Client: The target is acyl carrier protein from Streptomyces.

Target sequence: MVEKSADVLTPGPDGSAITPRAQPGPAAAAVERELAAVLADVVHTEHVPPDSHFFTDLGANSLVMAQFCARVRKRADLPSVSMKDIYRHPTIRDLAAALADASPAGTAT

Starting binder: SNNDEKKIIDKLIETLDERILRLVDIYDKLLEEAEKEDSEALRKIVREIARMIEINLKIIESLLEKEEELSN

The predicted pose of the binder on its target:
């Protein structure tokens, strides 16, 4: 039985999901989530924590990260990522923040 | 001057990055084709392209180290 019954179920309150590190703004948080999702797909995992170091924590290598960059470049809704960006900002959190600075979030009108 | 050298190094990194991304696109397409056709010849080519990508990545790493030295 498919549990996709469009239950417009009452959305349960997630009030206990208070994070002490609510650093990114809404646009940067969206980029962060999308970049994490792309990287998760490239490294064949379900989740990439935003503060995990690409090379030392996730065990990625430079070829894997180049594939990530190429995949992100095909997404018109995401900023381009270079290998320089990867080496300078080796977590999803830092990468998303750096991309937000280089490409102001207000250009998406 | 160090600023001029950093600018040259940045342009080289940018050029190599563009090359790497094109090679990755070719790599991904040929890998898909090698699997679809079960072709060992294509798999050999795919491995050579991966090796080319890795060589260019090592060059970028060296250029970034040089750029950092010029900043210090």
């Amino acid at each position: 039985m498919v549990e996709k019954s469009a239950d417009v179920l009452t959305p349960g309150p997630d009030g206990s999901a208070i994070t002490p590190r609510a650093q990114p703004g809404p646009a940067a948080a969206a980029v962060e989530r999308e970049l994490a999702a792309v990287l998760a797909d490239v490294v064949h995992t379900e989740h990439v924590p935003p503060d995990s170091h690409f090379f030392t924590d996730l065990g990625a290598n430079s070829l894997v990260m180049a594939q990530f960059c190429a995949r992100v470049r095909k997404r018109a809704d995401l900023p381009s990522v270079s290998m320089k960006d990867i080496y300078r900002h080796p977590t999803i959190r830092d990468l998303a923040a750096a991309l937000a600075d280089a490409s102001p979030a207000g250009t998406a009108t | 001057s160090n600023n001029d050298e950093k600018k040259i190094i940045d342009k080289l990194i940018e050029t190599l990055d563009e090359r790497i991304l094109r090679l990755v696109d070719i790599y991904d397409k040929l890998l898909e084709e090698a699997e679809k056709e079960d072709s060992e010849a294509l798999r050999k080519i795919v491995r050579e392209i991966a090796r080319m990508i890795e060589i260019n990545l090592k060059i970028i790493e060296s250029l970034l180290e040089k750029e950092e030295e010029l900043s210090n």

Consultant: All the structures and binding effects here come from computation rather than measurement.

Client: What happens in the first step, with binder mutations D17→E, V24→P and D25→P?

Consultant: They are strongly disfavored by the calculation. In helix 1, E17 gains a salt bridge to target R73, but position 24 loses target A70 and position 25 loses its salt bridge to target K74. Adjacent prolines probably strain the helix, since proline cannot donate a backbone hydrogen bond.

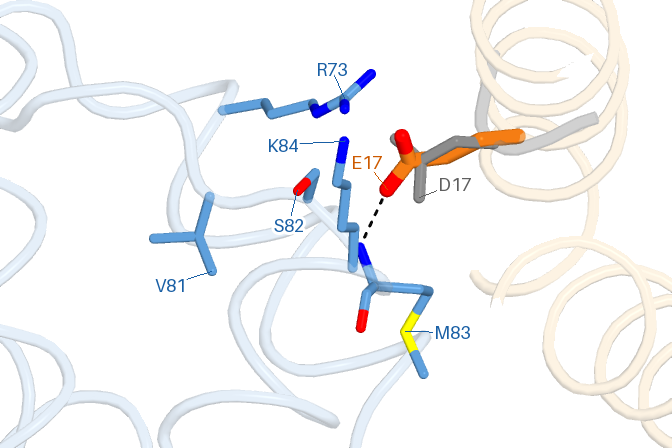
D17→E near target R73, S82 and M83, with the old side chain gray, the new one orange and target residues blue. Each close-up shows one of several predicted models, with close polar atoms joined by dashes; the text follows the consensus of the predictions, so the two can differ.

Client: What about D17→L, L21→Q and V24→K?

Consultant: The predicted effect is strongly negative. In the incumbent, the best design so far, D17 hydrogen-bonds to the backbone of target M83, while L21 and V24 cover the target helix around A70. The variant cannot be placed reliably, so I can only infer that swapping polar and nonpolar character suits neither patch.

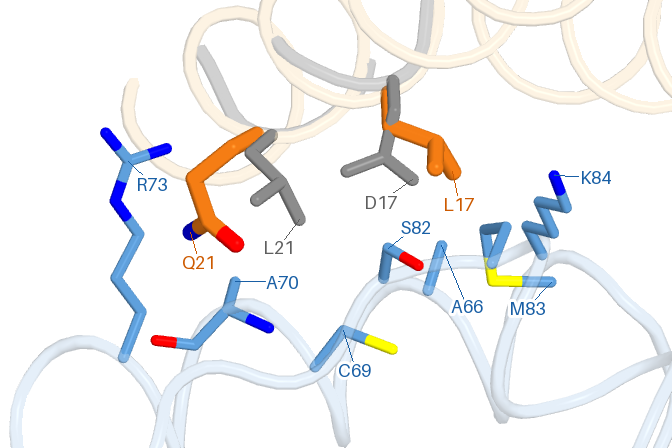
D17→L and L21→Q laid onto the earlier design's pose, near target A70, R73 and M83.

Client: And I53→M, I60→L and L64→S, in helix 2?

Consultant: These are predicted to weaken binding greatly. M53 keeps target L63 and L60 adds target M83, but S64 only grazes target K84 and Y87, where leucine rests against both. Binder E61 also loses its hydrogen bond to target Y87. Reduced coverage of that ring may outweigh the gains.

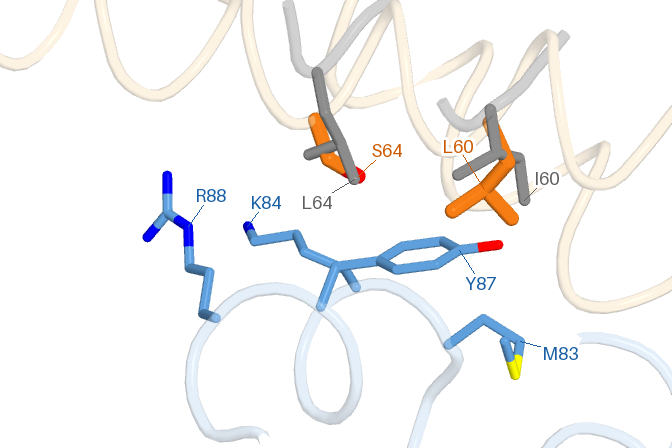
L64→S and I60→L beside target M83, K84 and Y87.

Client: How do L57→R, E61→F and L64→N fare?

Consultant: The calculation disfavors them heavily. The incumbent's L57 lies against target S62 and M83, and its E61 and L64 meet target Y87. No dependable arrangement emerges for the variant, but replacing both leucines with polar side chains plausibly removes useful hydrophobic surface.

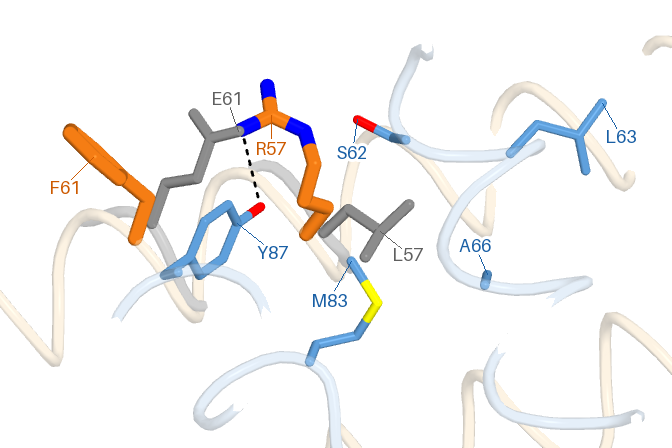
L57→R and E61→F with target S62, M83 and Y87.

Client: What does E67→M do alone?

Consultant: It is predicted to weaken binding. E67, near the end of helix 2, forms salt bridges with target K84 and R88. Neutral methionine forms neither and merely brushes R88, suggesting that this basic patch prefers an acidic partner.

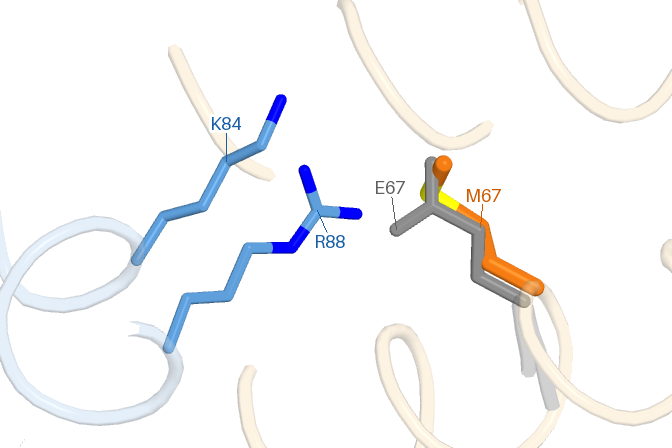
E67→M beside target K84 and R88.

Client: And L21→M?

Consultant: This mutation is favored by the calculation and joins the incumbent. M21, in helix 1, keeps leucine's contacts with target C69, A70 and R73 and also reaches target A66. Its longer, flexible side chain probably fits better over the shallow surface that the alanines leave.

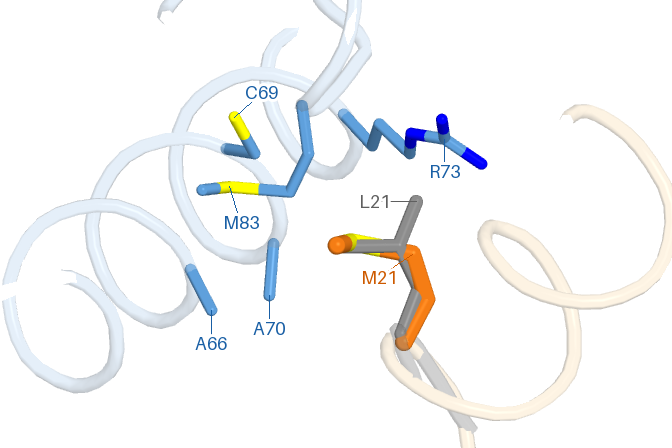
L21→M among target A66, C69, A70 and R73.

Client: With M21 in place, what comes of D17→N, E61→A and L64→E?

Consultant: The predicted effect is large and negative. In this incumbent, D17 pairs with target R73 and hydrogen-bonds to the target M83 backbone; N17 does neither. A61 and E64 both let go of target Y87, and binder E67 loses target R88. Several patches suffer together, so the blame cannot be assigned to one mutation.

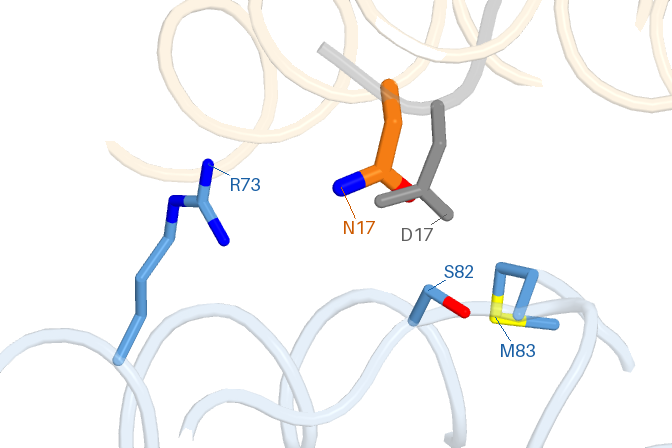
D17→N near target R73, S82 and M83.

Client: How about D17→P, L57→I and L64→I?

Consultant: Binding is predicted to weaken sharply, and the modelled placement is too uncertain to give new contacts. Proline cannot reproduce D17's polar links to target R73 and M83, and may distort helix 1. The isoleucines branch closer to the backbone than leucine, which could alter the fit against target M83 and Y87.

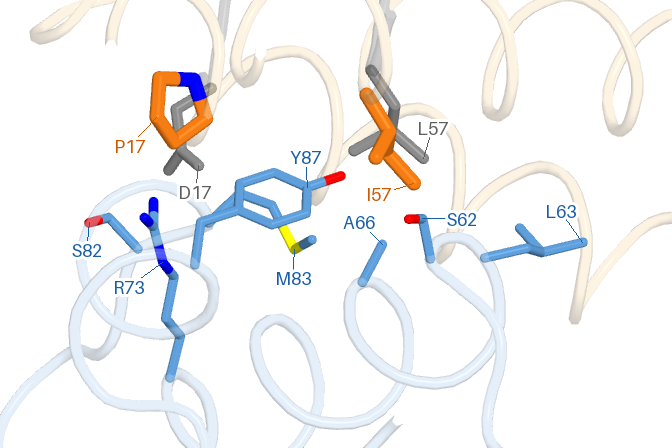
D17→P and L57→I laid onto the earlier design's pose, near target S62, R73 and M83.

Client: What follows from D17→E, V24→N and Y27→H?

Consultant: This step is strongly disfavored by the calculation. E17 hydrogen-bonds to the target backbone at M83 and K84 but gives up the salt bridge to target R73. N24 only skims target A66, Q67 and A70, which valine covers, and H27 loses tyrosine's contact with target L63. Thinner nonpolar contact along helix 1 likely contributes.

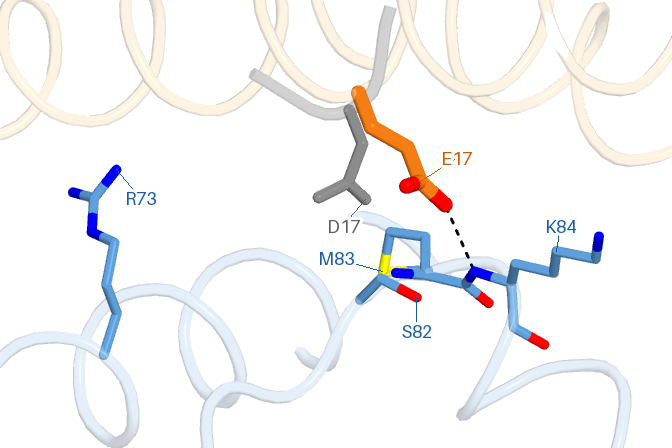
D17→E with target R73, S82, M83 and K84.

Client: And D10→E, I53→Y and L57→R?

Consultant: Their predicted effect is very negative. In the incumbent, D10 pairs with target K84, I53 touches target L63, and L57 meets target S62 and M83. The variant has no trustworthy docking to compare. Both steps containing L57→R end this way, hinting that charge fits poorly there, though neither isolates it.

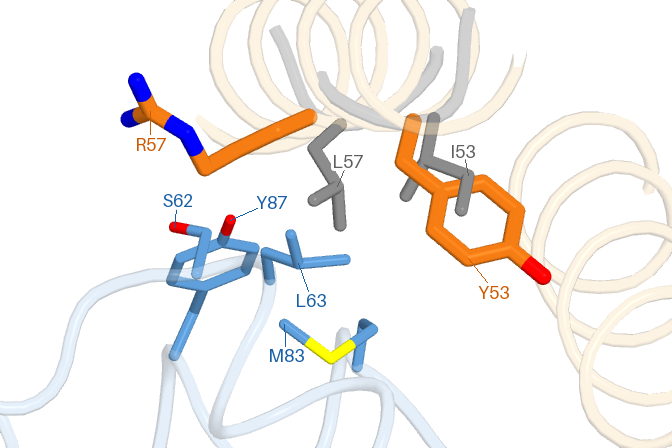
L57→R and I53→Y laid onto the earlier design's pose, near target S62, L63 and M83.

Client: What does E67→D do?

Consultant: Predicted binding is essentially unchanged, so the incumbent keeps E67. Aspartate, though shorter, retains the salt bridges to target K84 and R88. Set beside the methionine result, this suggests that charge matters more than length here.

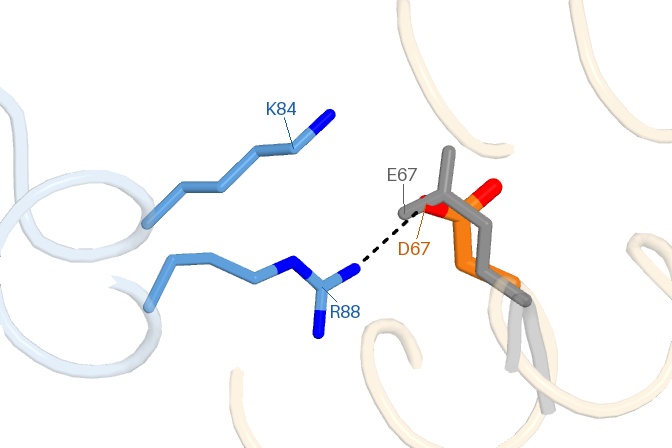
E67→D beside target K84 and R88.

Client: And E61→K?

Consultant: The calculation is indifferent, and E61 stays. Lysine loses the hydrogen bond to target Y87 but still lies against that residue. Apparently neither the bond nor the negative charge is essential, perhaps because either side chain offers a hydrocarbon stem to the ring.

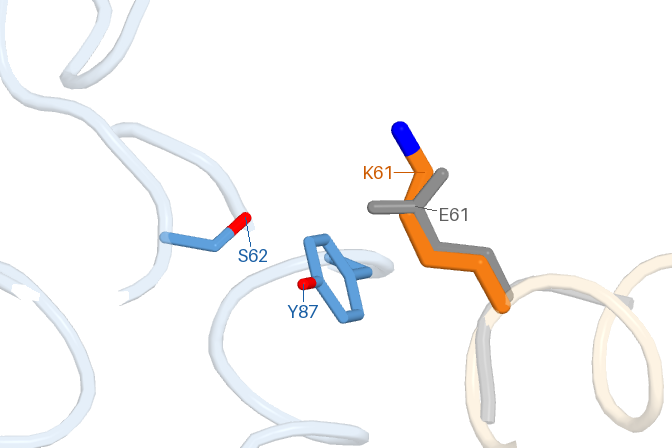
E61→K near target S62 and Y87.

Client: What happens with E54→N, L57→W and L64→V?

Consultant: Together they are predicted to strengthen binding, and all three enter the incumbent. Where E54 only brushes target L63, N54 hydrogen-bonds to target S62. W57 keeps target S62 and M83 and extends to F55 and Y87, while V64 adds target R88 to K84 and Y87.

Elsewhere, binder I13 reaches target K84, M21 reaches target M83, and E65 replaces E61 in hydrogen-bonding to target Y87. Salt bridges from D25 to target K74 and from E67 to target R88 disappear. Tryptophan's broad ring plausibly fills a hydrophobic patch more completely, but the credit belongs to the set.

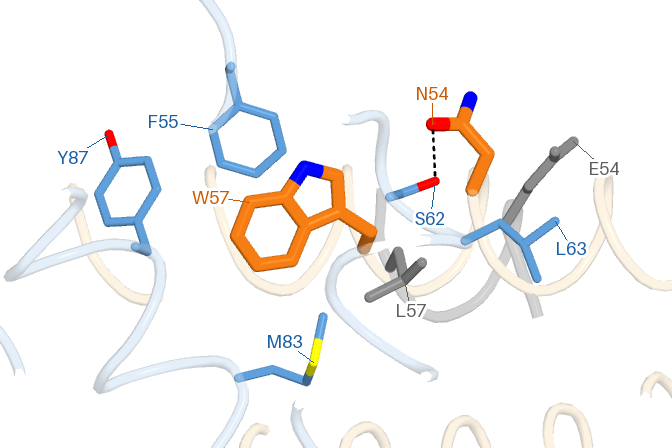
L57→W and E54→N among target F55, S62, M83 and Y87.

Client: From there, how do M21→Y, I60→Y and V64→W fare?

Consultant: They are heavily disfavored by the calculation. Y21 gains target K74 but loses methionine's contacts with target C69 and M83. Y60 engages target M83 and K84, where isoleucine hardly reaches M83, and W64 loses target R88. Binder W57 trades target F55 for other contacts, and D17 loses its backbone hydrogen bond. The added bulk may push the helices out of their earlier fit.

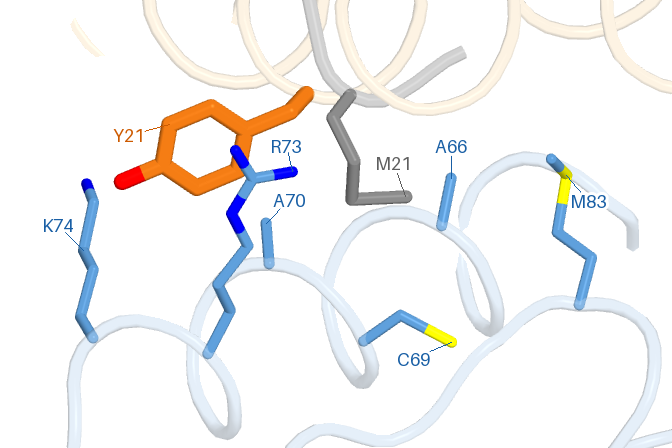
M21→Y near target C69, A70, R73, K74 and M83.

Client: What about V64→I, E67→I and E68→D?

Consultant: The predicted effect is neutral, and the incumbent stands. I64 holds target K84 and Y87 but not R88, I67 loses the salt bridge to target K84, and D68 preserves the one to target R88. Losing the acid at 67 may matter less now that it bridges only to K84, though the accompanying mutations cloud the comparison.

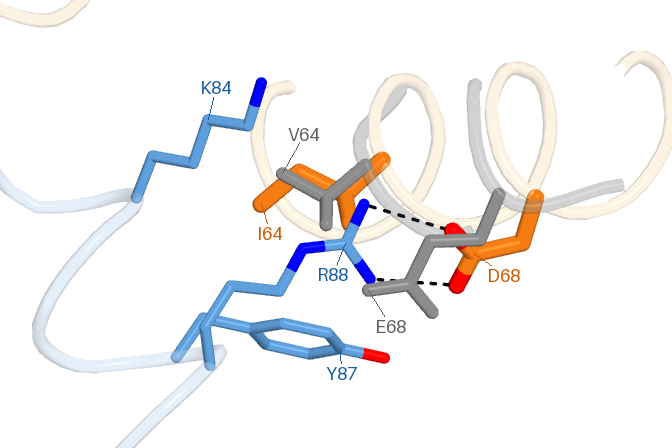
V64→I and E68→D beside target K84, Y87 and R88.

Client: And D17→L by itself?

Consultant: It is predicted to weaken binding greatly. Leucine touches target S82 and M83, but cannot form aspartate's salt bridge to target R73 or its hydrogen bond to the M83 backbone. Binder M21 and V64 also lose contacts, while W57 and I60 gain some. This step isolates position 17, and suggests that its polar links position the binder in a way that nonpolar contact cannot replace.

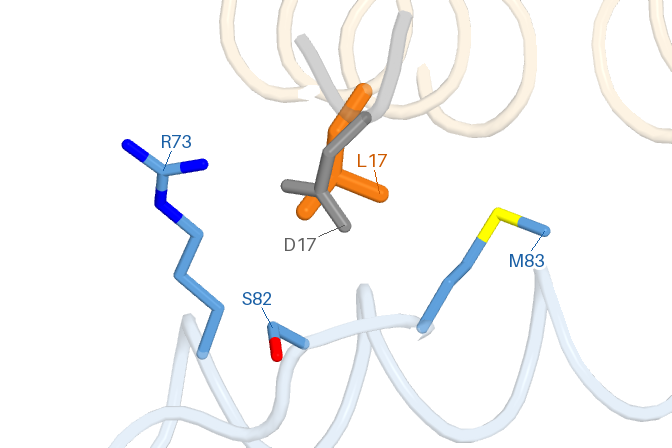
D17→L near target R73, S82 and M83.

Client: What does R22→A change?

Consultant: The calculation shows no real preference, so R22 stays. Neither side chain at this helix 1 position makes lasting contact with the target, which probably explains the indifference.

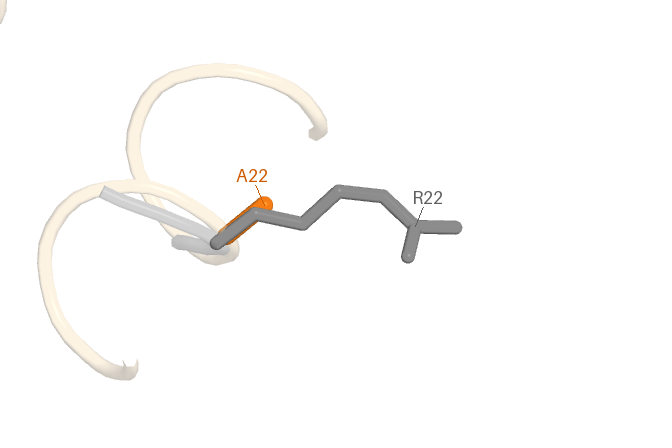
R22→A, with no target residue close enough to be drawn.

Client: Which design comes out best overall?

Consultant: The incumbent carrying L21→M, E54→N, L57→W and L64→V. The calculation strongly favors it over the start, and its interface is predicted with confidence.

Final binder: SNNDEKKIIDKLIETLDERIMRLVDIYDKLLEEAEKEDSEALRKIVREIARMININWKIIESLVEKEEELSN

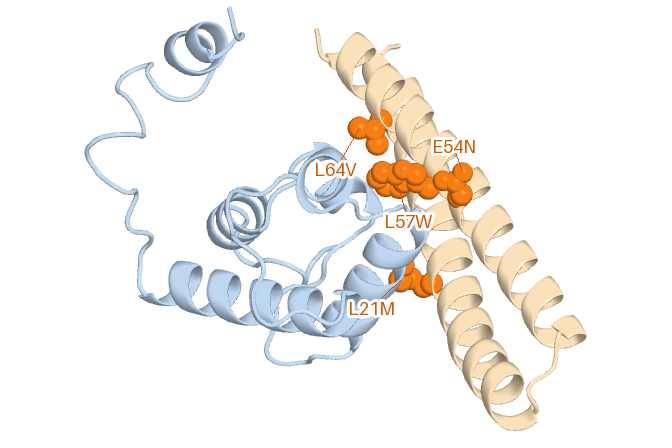
The whole final complex, with the target pale blue, the binder pale orange and side chains that differ from the start as orange spheres.

Client: So what does this target want from a binder?

Consultant: The predictions favor a hydrophobic center flanked by acids. On helix 1, they favor aspartate at 17, facing target R73 and the M83 backbone, and flexible methionine at 21, against target C69, A70 and M83. Each has support from a single mutation. Binder V24 and Y27 extend the contact toward target A66 and L63.

On helix 2, the favored combination is tryptophan at 57 against target F55, M83 and Y87, asparagine at 54 bonding to target S62, and a modest aliphatic side chain at 64. Acids at 10, 67 and 68 complement target K84 and R88, although the need for one at 67 seems to depend on its surroundings. Positions 22 and 61 show some tolerance.

The predictions argue against giving up D17. With less certainty, because these mutations come in groups, they also discourage prolines within helix 1, arginine at 57, polar replacements at 21, 24 and 64, and crowding 21, 60 and 64 with aromatic rings together.